Our target was a predicted transcriptional regulator from Flavobacteriaceae, or possibly one domain of it. The site was mostly helical, with some loop residues, and mixed hydrophobic side chains with polar and charged ones.

The target sequence was: MKQYTDKEFDILTILWNCKEASVQEVHEKLNSSSGYTTTLKLMQIMFDKGFVERRKEGKKHIYVPLVDQEKAQESGIKKMISGLFGGSKLSFAQSFLGNTKPSKEELEAIKEMIEKIEKDAGDSL

The starting design was a 79-residue minibinder: SAVIQVLLLANVFKQKFKKLGASKKEMKKIDKKIDKESDKSIKKVKKLKDPEEIKKAIMDFLSFLISLVVAFLAAKRKQ

Predicted starting complex, target first:
Amino acid sequence: MKQYTDKEFDILTILWNCKEASVQEVHEKLNSSSGYTTTLKLMQIMFDKGFVERRKEGKKHIYVPLVDQEKAQESGIKKMISGLFGGSKLSFAQSFLGNTKPSKEELEAIKEMIEKIEKDAGDSL
Amino acid sequence: SAVIQVLLLANVFKQKFKKLGASKKEMKKIDKKIDKESDKSIKKVKKLKDPEEIKKAIMDFLSFLISLVVAFLAAKRKQ
């Protein structure tokens, strides 16, 4: 069962990166067609759900993530990697991004994989 | 979105450096380098409309992050 909506995960991703942010700062990084009010409402809902905490700074709230980054981002990483890599490269890329101590061979294989993808993209152009 | 993909990659690799044993001092330097390149990548993907160009920009950022890991591991072996 999915614990976070795609939008909630996007907001958490921004908050983990920034460590803390106002609604305006989150809205700007979302680069979404939806308006500021949609972002505000969603962050208030996330506060009510206990996904974020907030404090007042003047007339605005500063939000911080309460959700643990490591575990929560795992499925988002897998989804992103499947979009960037395909076929036999997918399994290896997912293993490397999850590995805490990559070996020399893994690092070399990943660099080779990226060089090949960049070369293929250049040839297509 | 492409901005979120860039931020997600940045977050993952910052955690990877912590797990590889980067000190607080080393993490400050690493965070700065990743944030600087992340900002460049975000500005680039915001301007692009072709999905393949956006994908290439994200892959360029990933290549930067992997190179940073390689350099870090090489530096750790010199200690």
């Amino acid at each position: 069962m999915k614990q976070y909506t795609d939008k909630e995960f996007d907001i958490l991703t921004i908050l983990w990166n920034c460590k803390e942010a106002s609604v305006q700062e989150v809205h700007e990084k979302l680069n979404s067609s939806s308006g500021y009010t949609t972002t505000l409402k969603l962050m208030q809902i996330m506060f009510d759900k206990g996904f974020v905490e907030r404090r007042k700074e003047g007339k605005k709230h500063i939000y911080v993530p309460l959700v643990d980054q490591e575990k929560a981002q795992e499925s988002g990483i897998k989804k992103m990697i499947s979009g960037l890599f395909g076929g036999s490269k997918l399994s290896f890329a997912q293993s490397f991004l999850g590995n805490t101590k990559p070996s020399k061979e893994e690092l070399e294989a990943i660099k080779e994989m990226i060089e090949k993808i960049e070369k293929d993209a250049g040839d297509s152009l | 979105s492409a901005v979120i993909q860039v931020l997600l990659l940045a977050n993952v690799f910052k955690q990877k450096f912590k797990k590889l044993g980067a000190s607080k001092k080393e993490m400050k330097k690493i965070d700065k380098k990743i944030d600087k390149e992340s900002d460049k990548s975000i500005k680039k993907v915001k301007k692009l409309k072709d999905p393949e160009e956006i994908k290439k920009a994200i892959m360029d950022f990933l290549s930067f992050l992997i190179s940073l890991v390689v350099a870090f591991l090489a530096a750790k072996r010199k200690q």

Nothing was tested at the bench, so every structure and every change in binding was a computed prediction.

The binder's first helix lay along target residues including Ile14, Asn17, Met80 and Phe96, while its third helix met Leu84, Phe85 and Ile114. A script chose the swaps, making each variant from the best design so far, the baseline.

The first variant changed binder leucine 9 to glutamate and methionine 59 to tyrosine. Predicted affinity fell sharply. In the first helix, Glu9 still lay against target Met80, placing a charge on a hydrophobic neighbor, probably at a cost. In the third, Tyr59 gained a hydrogen bond to the backbone of target Leu84 but lost methionine's contact with Phe85. Either swap could have been responsible.

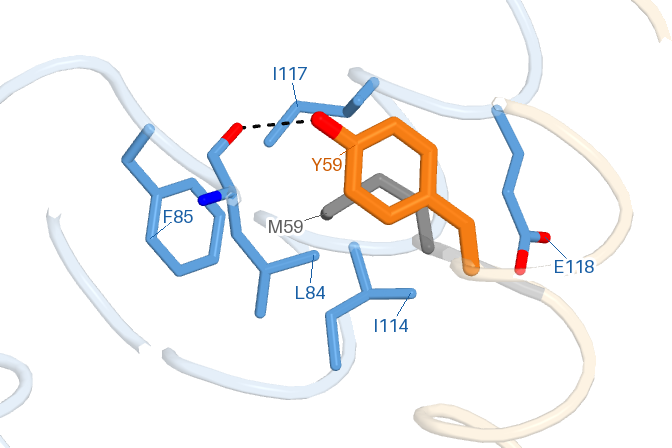
Binder methionine 59 to tyrosine near target Leu84, Phe85 and Ile117, with the old side chain gray, the new one orange and target residues blue. Throughout, dashed lines are the polar contacts of just the one model drawn; only those that persist from model to model count as bonds in the text.

Next came leucine 62 to phenylalanine and leucine 73 to glutamine, both in the binder's third helix. The pair was predicted to be beneficial and entered the baseline. Phe62 kept leucine's contacts with target Phe85 and Ile114 and added Ile81, suggesting that the ring filled this hydrophobic patch more fully. Binder Gln73 traded contact with target Leu107 for a hydrogen bond to the backbone of Pro102, something a leucine side chain cannot make.

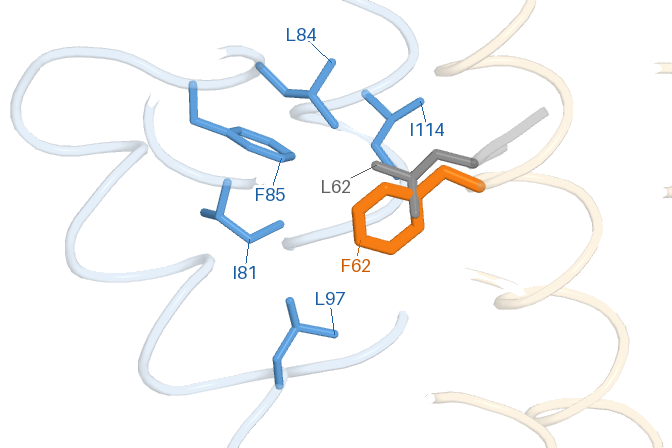
Binder leucine 62 to phenylalanine, with target Ile81, Phe85 and Ile114.

With binder leucine 7 changed to phenylalanine and valine 69 to leucine, predicted affinity fell. Phe7, in the first helix, retained target Ile14 and Asn17 and reached Lys29, while Leu69 touched target Leu107 just as valine had. Elsewhere contacts came and went, with binder Ile66 losing target Phe96. The added bulk may have disturbed the fit, but the contacts gave no clear explanation.

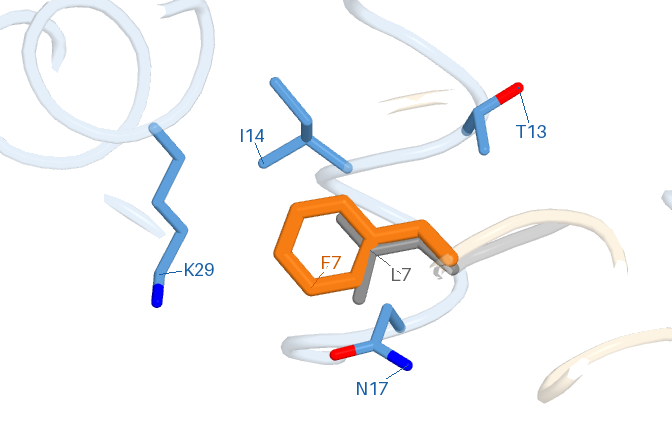
Binder leucine 7 to phenylalanine, with target Ile14, Asn17 and Lys29.

Swapping binder leucine 8 to tyrosine and serine 67 to aspartate raised predicted affinity, and both were carried forward. Like leucine, Tyr8 nestled against target Phe9, Gln73, Ile77 and Met80, but it also hydrogen-bonded to the target backbone at Gln73 and Ile77. On the third helix, Asp67 turned serine's hydrogen bond with target Lys111 into a salt bridge. Both offered plausible gains, whose shares could not be separated.

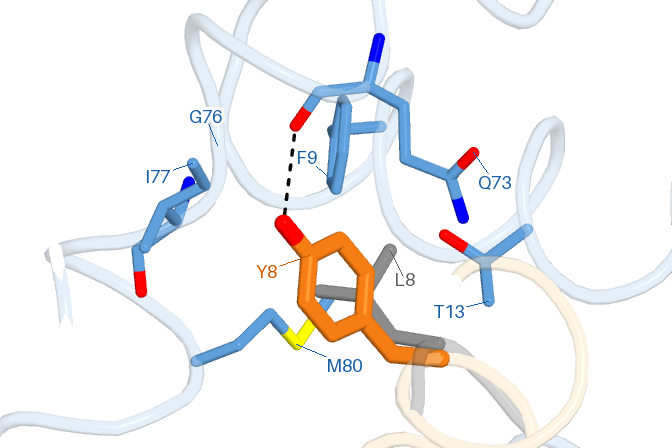
Binder leucine 8 to tyrosine, among target Phe9, Gln73, Ile77 and Met80.

Binder glutamine 5 to aspartate, with isoleucine 66 to serine, was predicted to be strongly deleterious. The variant could not be placed reliably on the target, leaving only the old contacts as clues. Gln5 had touched target Met80 and hydrogen-bonded to its backbone, and Ile66 had rested on target Ile110 and Lys111. Aspartate lacks glutamine's reach and donor group, and serine offers little hydrophobic surface, so both attachments may have suffered.

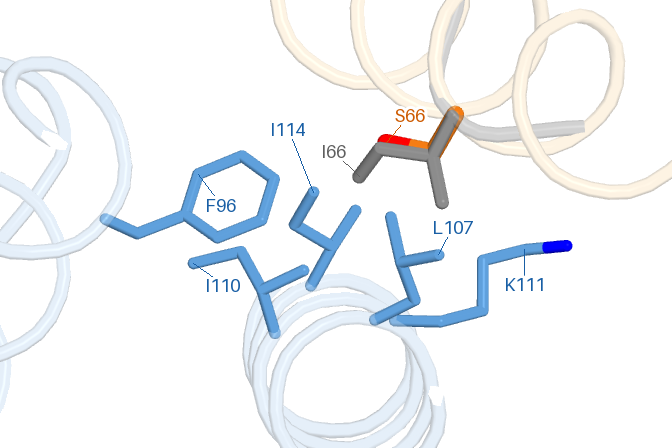
Binder isoleucine 66 to serine, laid onto the earlier design's pose, near target Ile110 and Lys111.

The next variant took binder lysine 55 to isoleucine and lysine 56 to phenylalanine. Predicted affinity dropped steeply, and no trustworthy complex emerged. These third-helix lysines had contacted target Leu84 and Glu118, respectively. Lysine can pack with its stem while leaving its charge in water, and purely hydrophobic replacements perhaps suited that setting poorly, especially beside a glutamate.

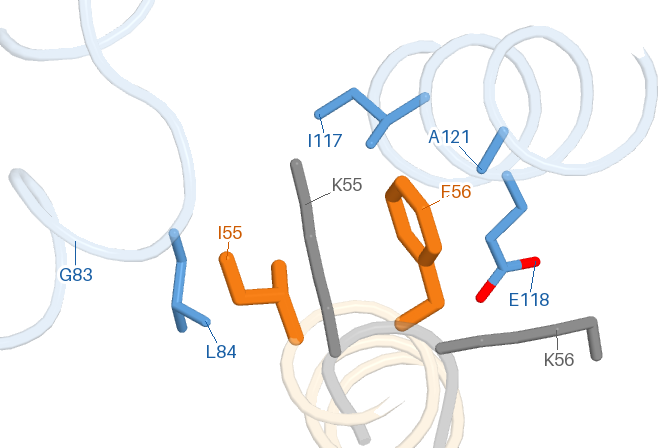
Binder lysine 55 to isoleucine and lysine 56 to phenylalanine, with target Leu84 and Glu118.

Changing binder glutamine 5 to leucine and valine 12 to glycine brought a large fall in predicted affinity. The binding arrangement was uncertain. Leucine's side chain could not hydrogen-bond to the backbone of target Met80, and glycine removed the side chain that had touched target Gln73. Being so flexible, glycine may also have loosened the first helix.

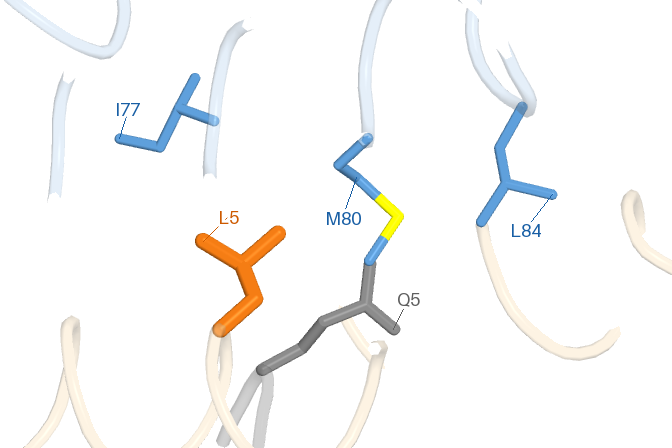
Binder glutamine 5 to leucine, near target Ile77, Met80 and Leu84.

Binder leucine 7 to phenylalanine returned, now with lysine 46 to glycine, and the pair was predicted to be deleterious. The ring again added target Lys29 to leucine's contacts, but binder Ile4 lost target Leu30. Gly46 gave up lysine's contact with target Asn31 and possibly weakened the binder's second helix.

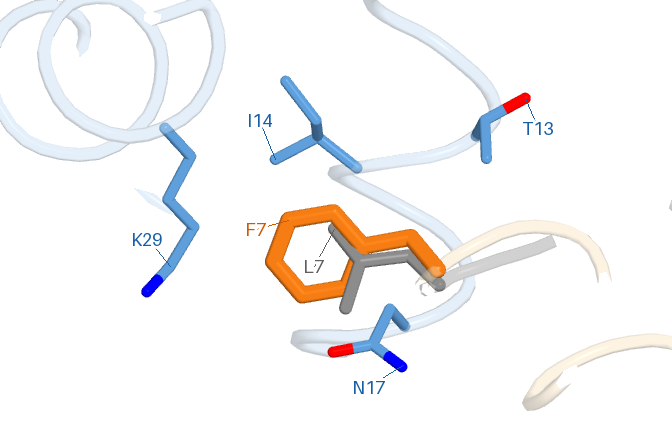
Binder leucine 7 to phenylalanine, beside target Thr13, Ile14, Asn17 and Lys29.

When binder tyrosine 8 went to arginine and isoleucine 58 to alanine, predicted affinity fell a long way. Arg8 formed a salt bridge with target Asp10 and a hydrogen bond with Thr13, and still touched Met80, but it abandoned Phe9, Gln73 and Ile77. Ala58 only grazed target Leu84, where isoleucine had sat snugly. The new polar interactions apparently could not repay the lost packing and backbone bonds.

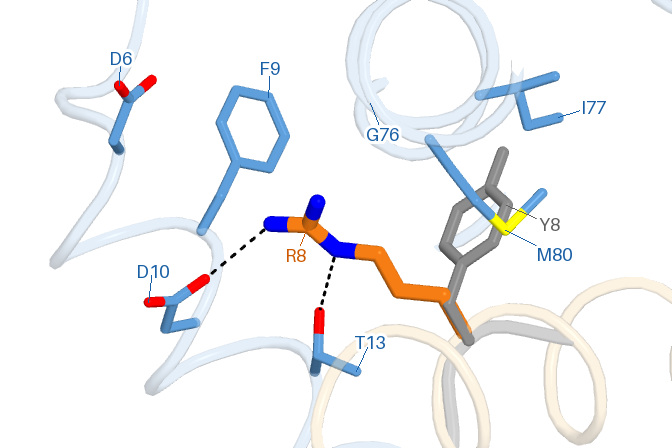
Binder tyrosine 8 to arginine, with target Phe9, Asp10, Thr13 and Met80.

Binder leucine 7 to proline and lysine 19 to arginine were together predicted to be highly deleterious, with no dependable bound structure. Leu7 had touched target Ile14 and Asn17, and Lys19 had formed a salt bridge with target Glu70. Arginine preserves that charge, so the likelier culprit was proline, which interrupts the hydrogen bonding of a helix.

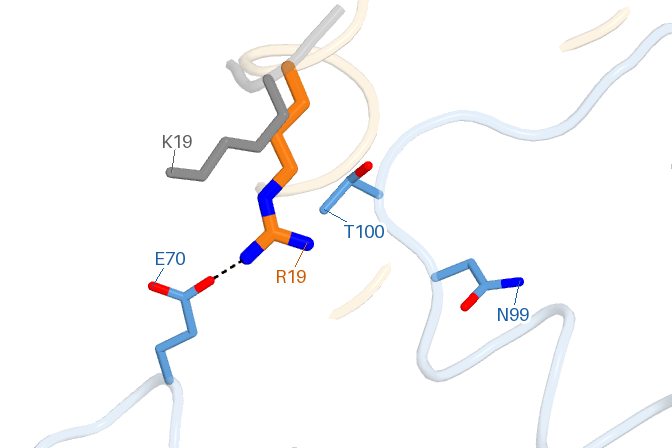
Binder lysine 19 to arginine, near target Glu70, Asn99 and Thr100.

Then binder isoleucine 4 went to serine and phenylalanine 62 to tyrosine. Predicted affinity plunged, and the binder's position was left in doubt. Ile4 had covered a patch including target Ile14, Leu30 and Met80, probably too broad for serine. Phe62 was by now surrounded by target Phe85, Phe96, Leu97, Ile110 and Ile114, where a tyrosine hydroxyl might have been buried without a partner.

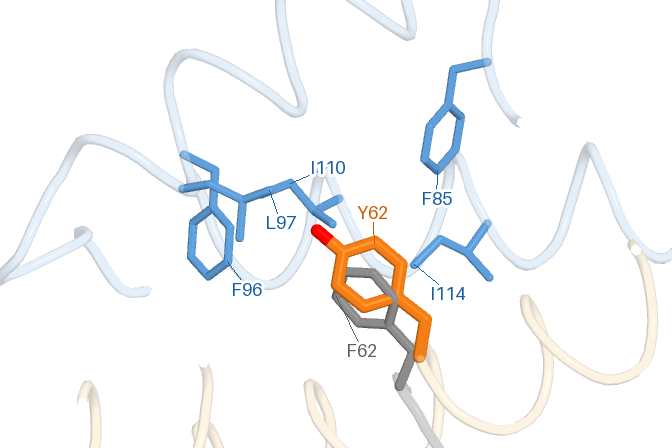
Binder phenylalanine 62 to tyrosine, among target Phe85, Phe96, Leu97, Ile110 and Ile114.

Pairing binder leucine 7 to phenylalanine with glutamine 73 to proline lowered predicted affinity greatly. Phe7 once more reached target Lys29. Binder Gln73 had only brushed target Pro102 and Leu107 in this baseline, and proline made no lasting contact. So small a loss hardly explained the result, though proline may have distorted the third helix.

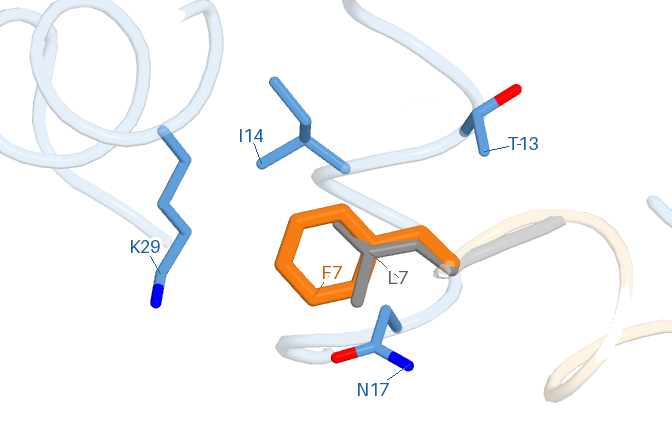
Binder leucine 7 to phenylalanine, shown with target Ile14, Asn17 and Lys29.

Binder glutamate 52 to glutamine, with aspartate 60 to lysine, was predicted to be neutral, so the baseline stood. Position 52 skimmed target Ala121 either way. Lys60 removed a negative charge from beside target Glu118, but lost a backbone hydrogen bond to it and formed no salt bridge. These third-helix effects may have cancelled, or simply mattered little.

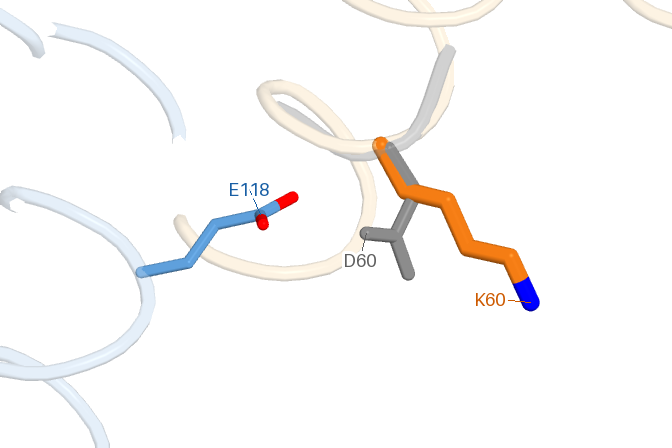
Binder aspartate 60 to lysine, beside target Glu118.

For binder lysine 16 to histidine and leucine 20 to lysine, the prediction was a severe loss of affinity, without a reliable complex. From the first helix, Lys16 had hydrogen-bonded to the target backbone at Phe96, Leu97 and Asn99, where a helix gave way to a loop. Histidine, shorter and mostly uncharged, probably could not do the same. Leu20 had leaned on target Lys101, which a new lysine might have repelled.

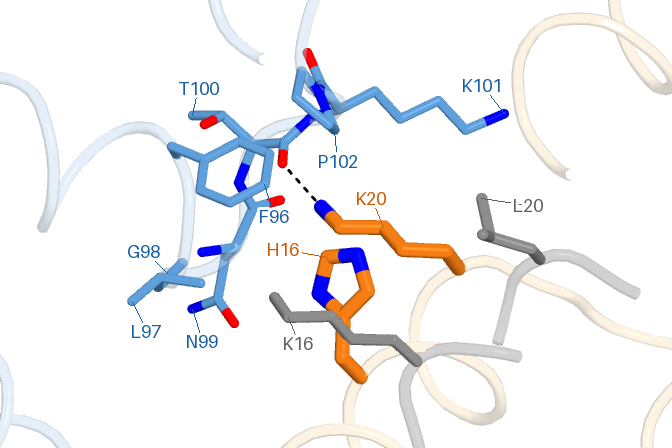
Binder lysine 16 to histidine and leucine 20 to lysine, along target Phe96 through Pro102.

Binder leucine 7 to methionine came with glutamine 15 to methionine. Predicted affinity rose, making this the baseline. Met7 kept target Ile14 and Asn17 and added Lys29, while position 15 shifted from target Gln69 to Glu70. Nearby, binder Tyr8 gained target Thr13, and binder Asn11 gained target Trp16 and Gln69. Phenylalanine had also reached Lys29 in variants that fared worse, so that contact alone was no explanation. Perhaps flexible methionine fitted more easily, or Met15 supplied the gain.

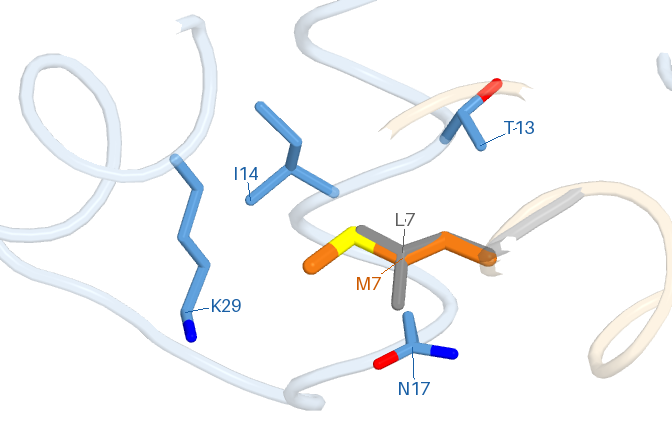
Binder leucine 7 to methionine, with target Ile14, Asn17 and Lys29.

Changing binder glutamine 5 to glutamate and glutamate 52 to tryptophan was predicted to be strongly deleterious. Glu5 still touched target Met80 but lost the bond to its backbone, presumably because a carboxylate cannot donate a hydrogen bond as an amide can. Binder Tyr8 also lost its packing against target Gln73. Trp52 made fuller contact with target Ala121, without rescuing the variant.

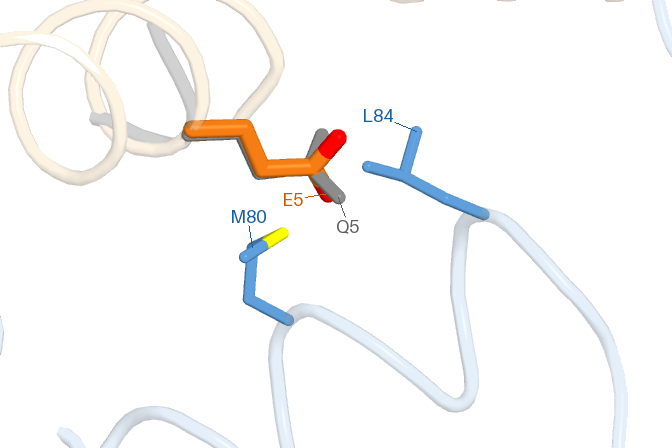
Binder glutamine 5 to glutamate, near target Met80 and Leu84.

The best design therefore carried Met7, Tyr8, Met15, Phe62, Asp67 and Gln73, and its predicted affinity was far above that of the start.

Its sequence was: SAVIQVMYLANVFKMKFKKLGASKKEMKKIDKKIDKESDKSIKKVKKLKDPEEIKKAIMDFFSFLIDLVVAFQAAKRKQ

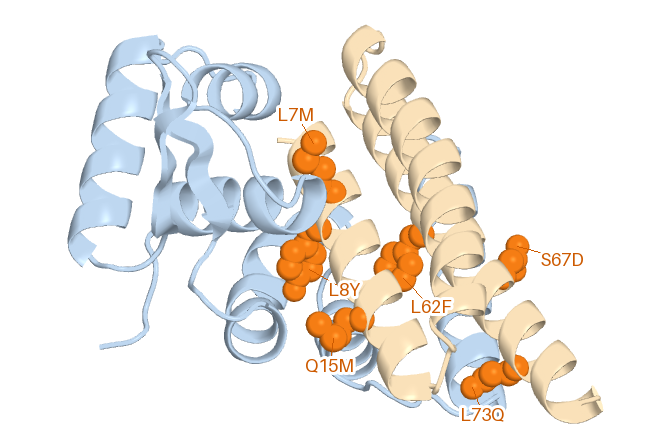
The whole final complex, with the target pale blue, the binder pale orange and side chains that differ from the start as orange spheres.

So what did this target want? Swaps came in pairs, so each preference was an inference. On the binder's first helix, the predictions favored hydrophobic bulk at 4, an amide at 5 for the backbone of target Met80, and flexible methionines at 7 and 15. They favored tyrosine at 8, which could both pack and hydrogen-bond, and lysine at 16 for the target backbone around Leu97. On the third helix, they favored hydrophobic side chains at 58, 59 and 66 around a phenylalanine at 62, an acid at 67 facing target Lys111, and glutamine at 73 near target Pro102.

The predictions went against variants that put proline or glycine in the binder's helices, shrank its packing residues, or placed acids beside target Met80. They also disfavored those with phenylalanine at binder position 7, a hydroxyl on the ring at 62, or hydrophobic replacements for Lys55 and Lys56. Overall, they favored intact helices that covered the target's hydrophobic patches and brought polar groups to matching partners.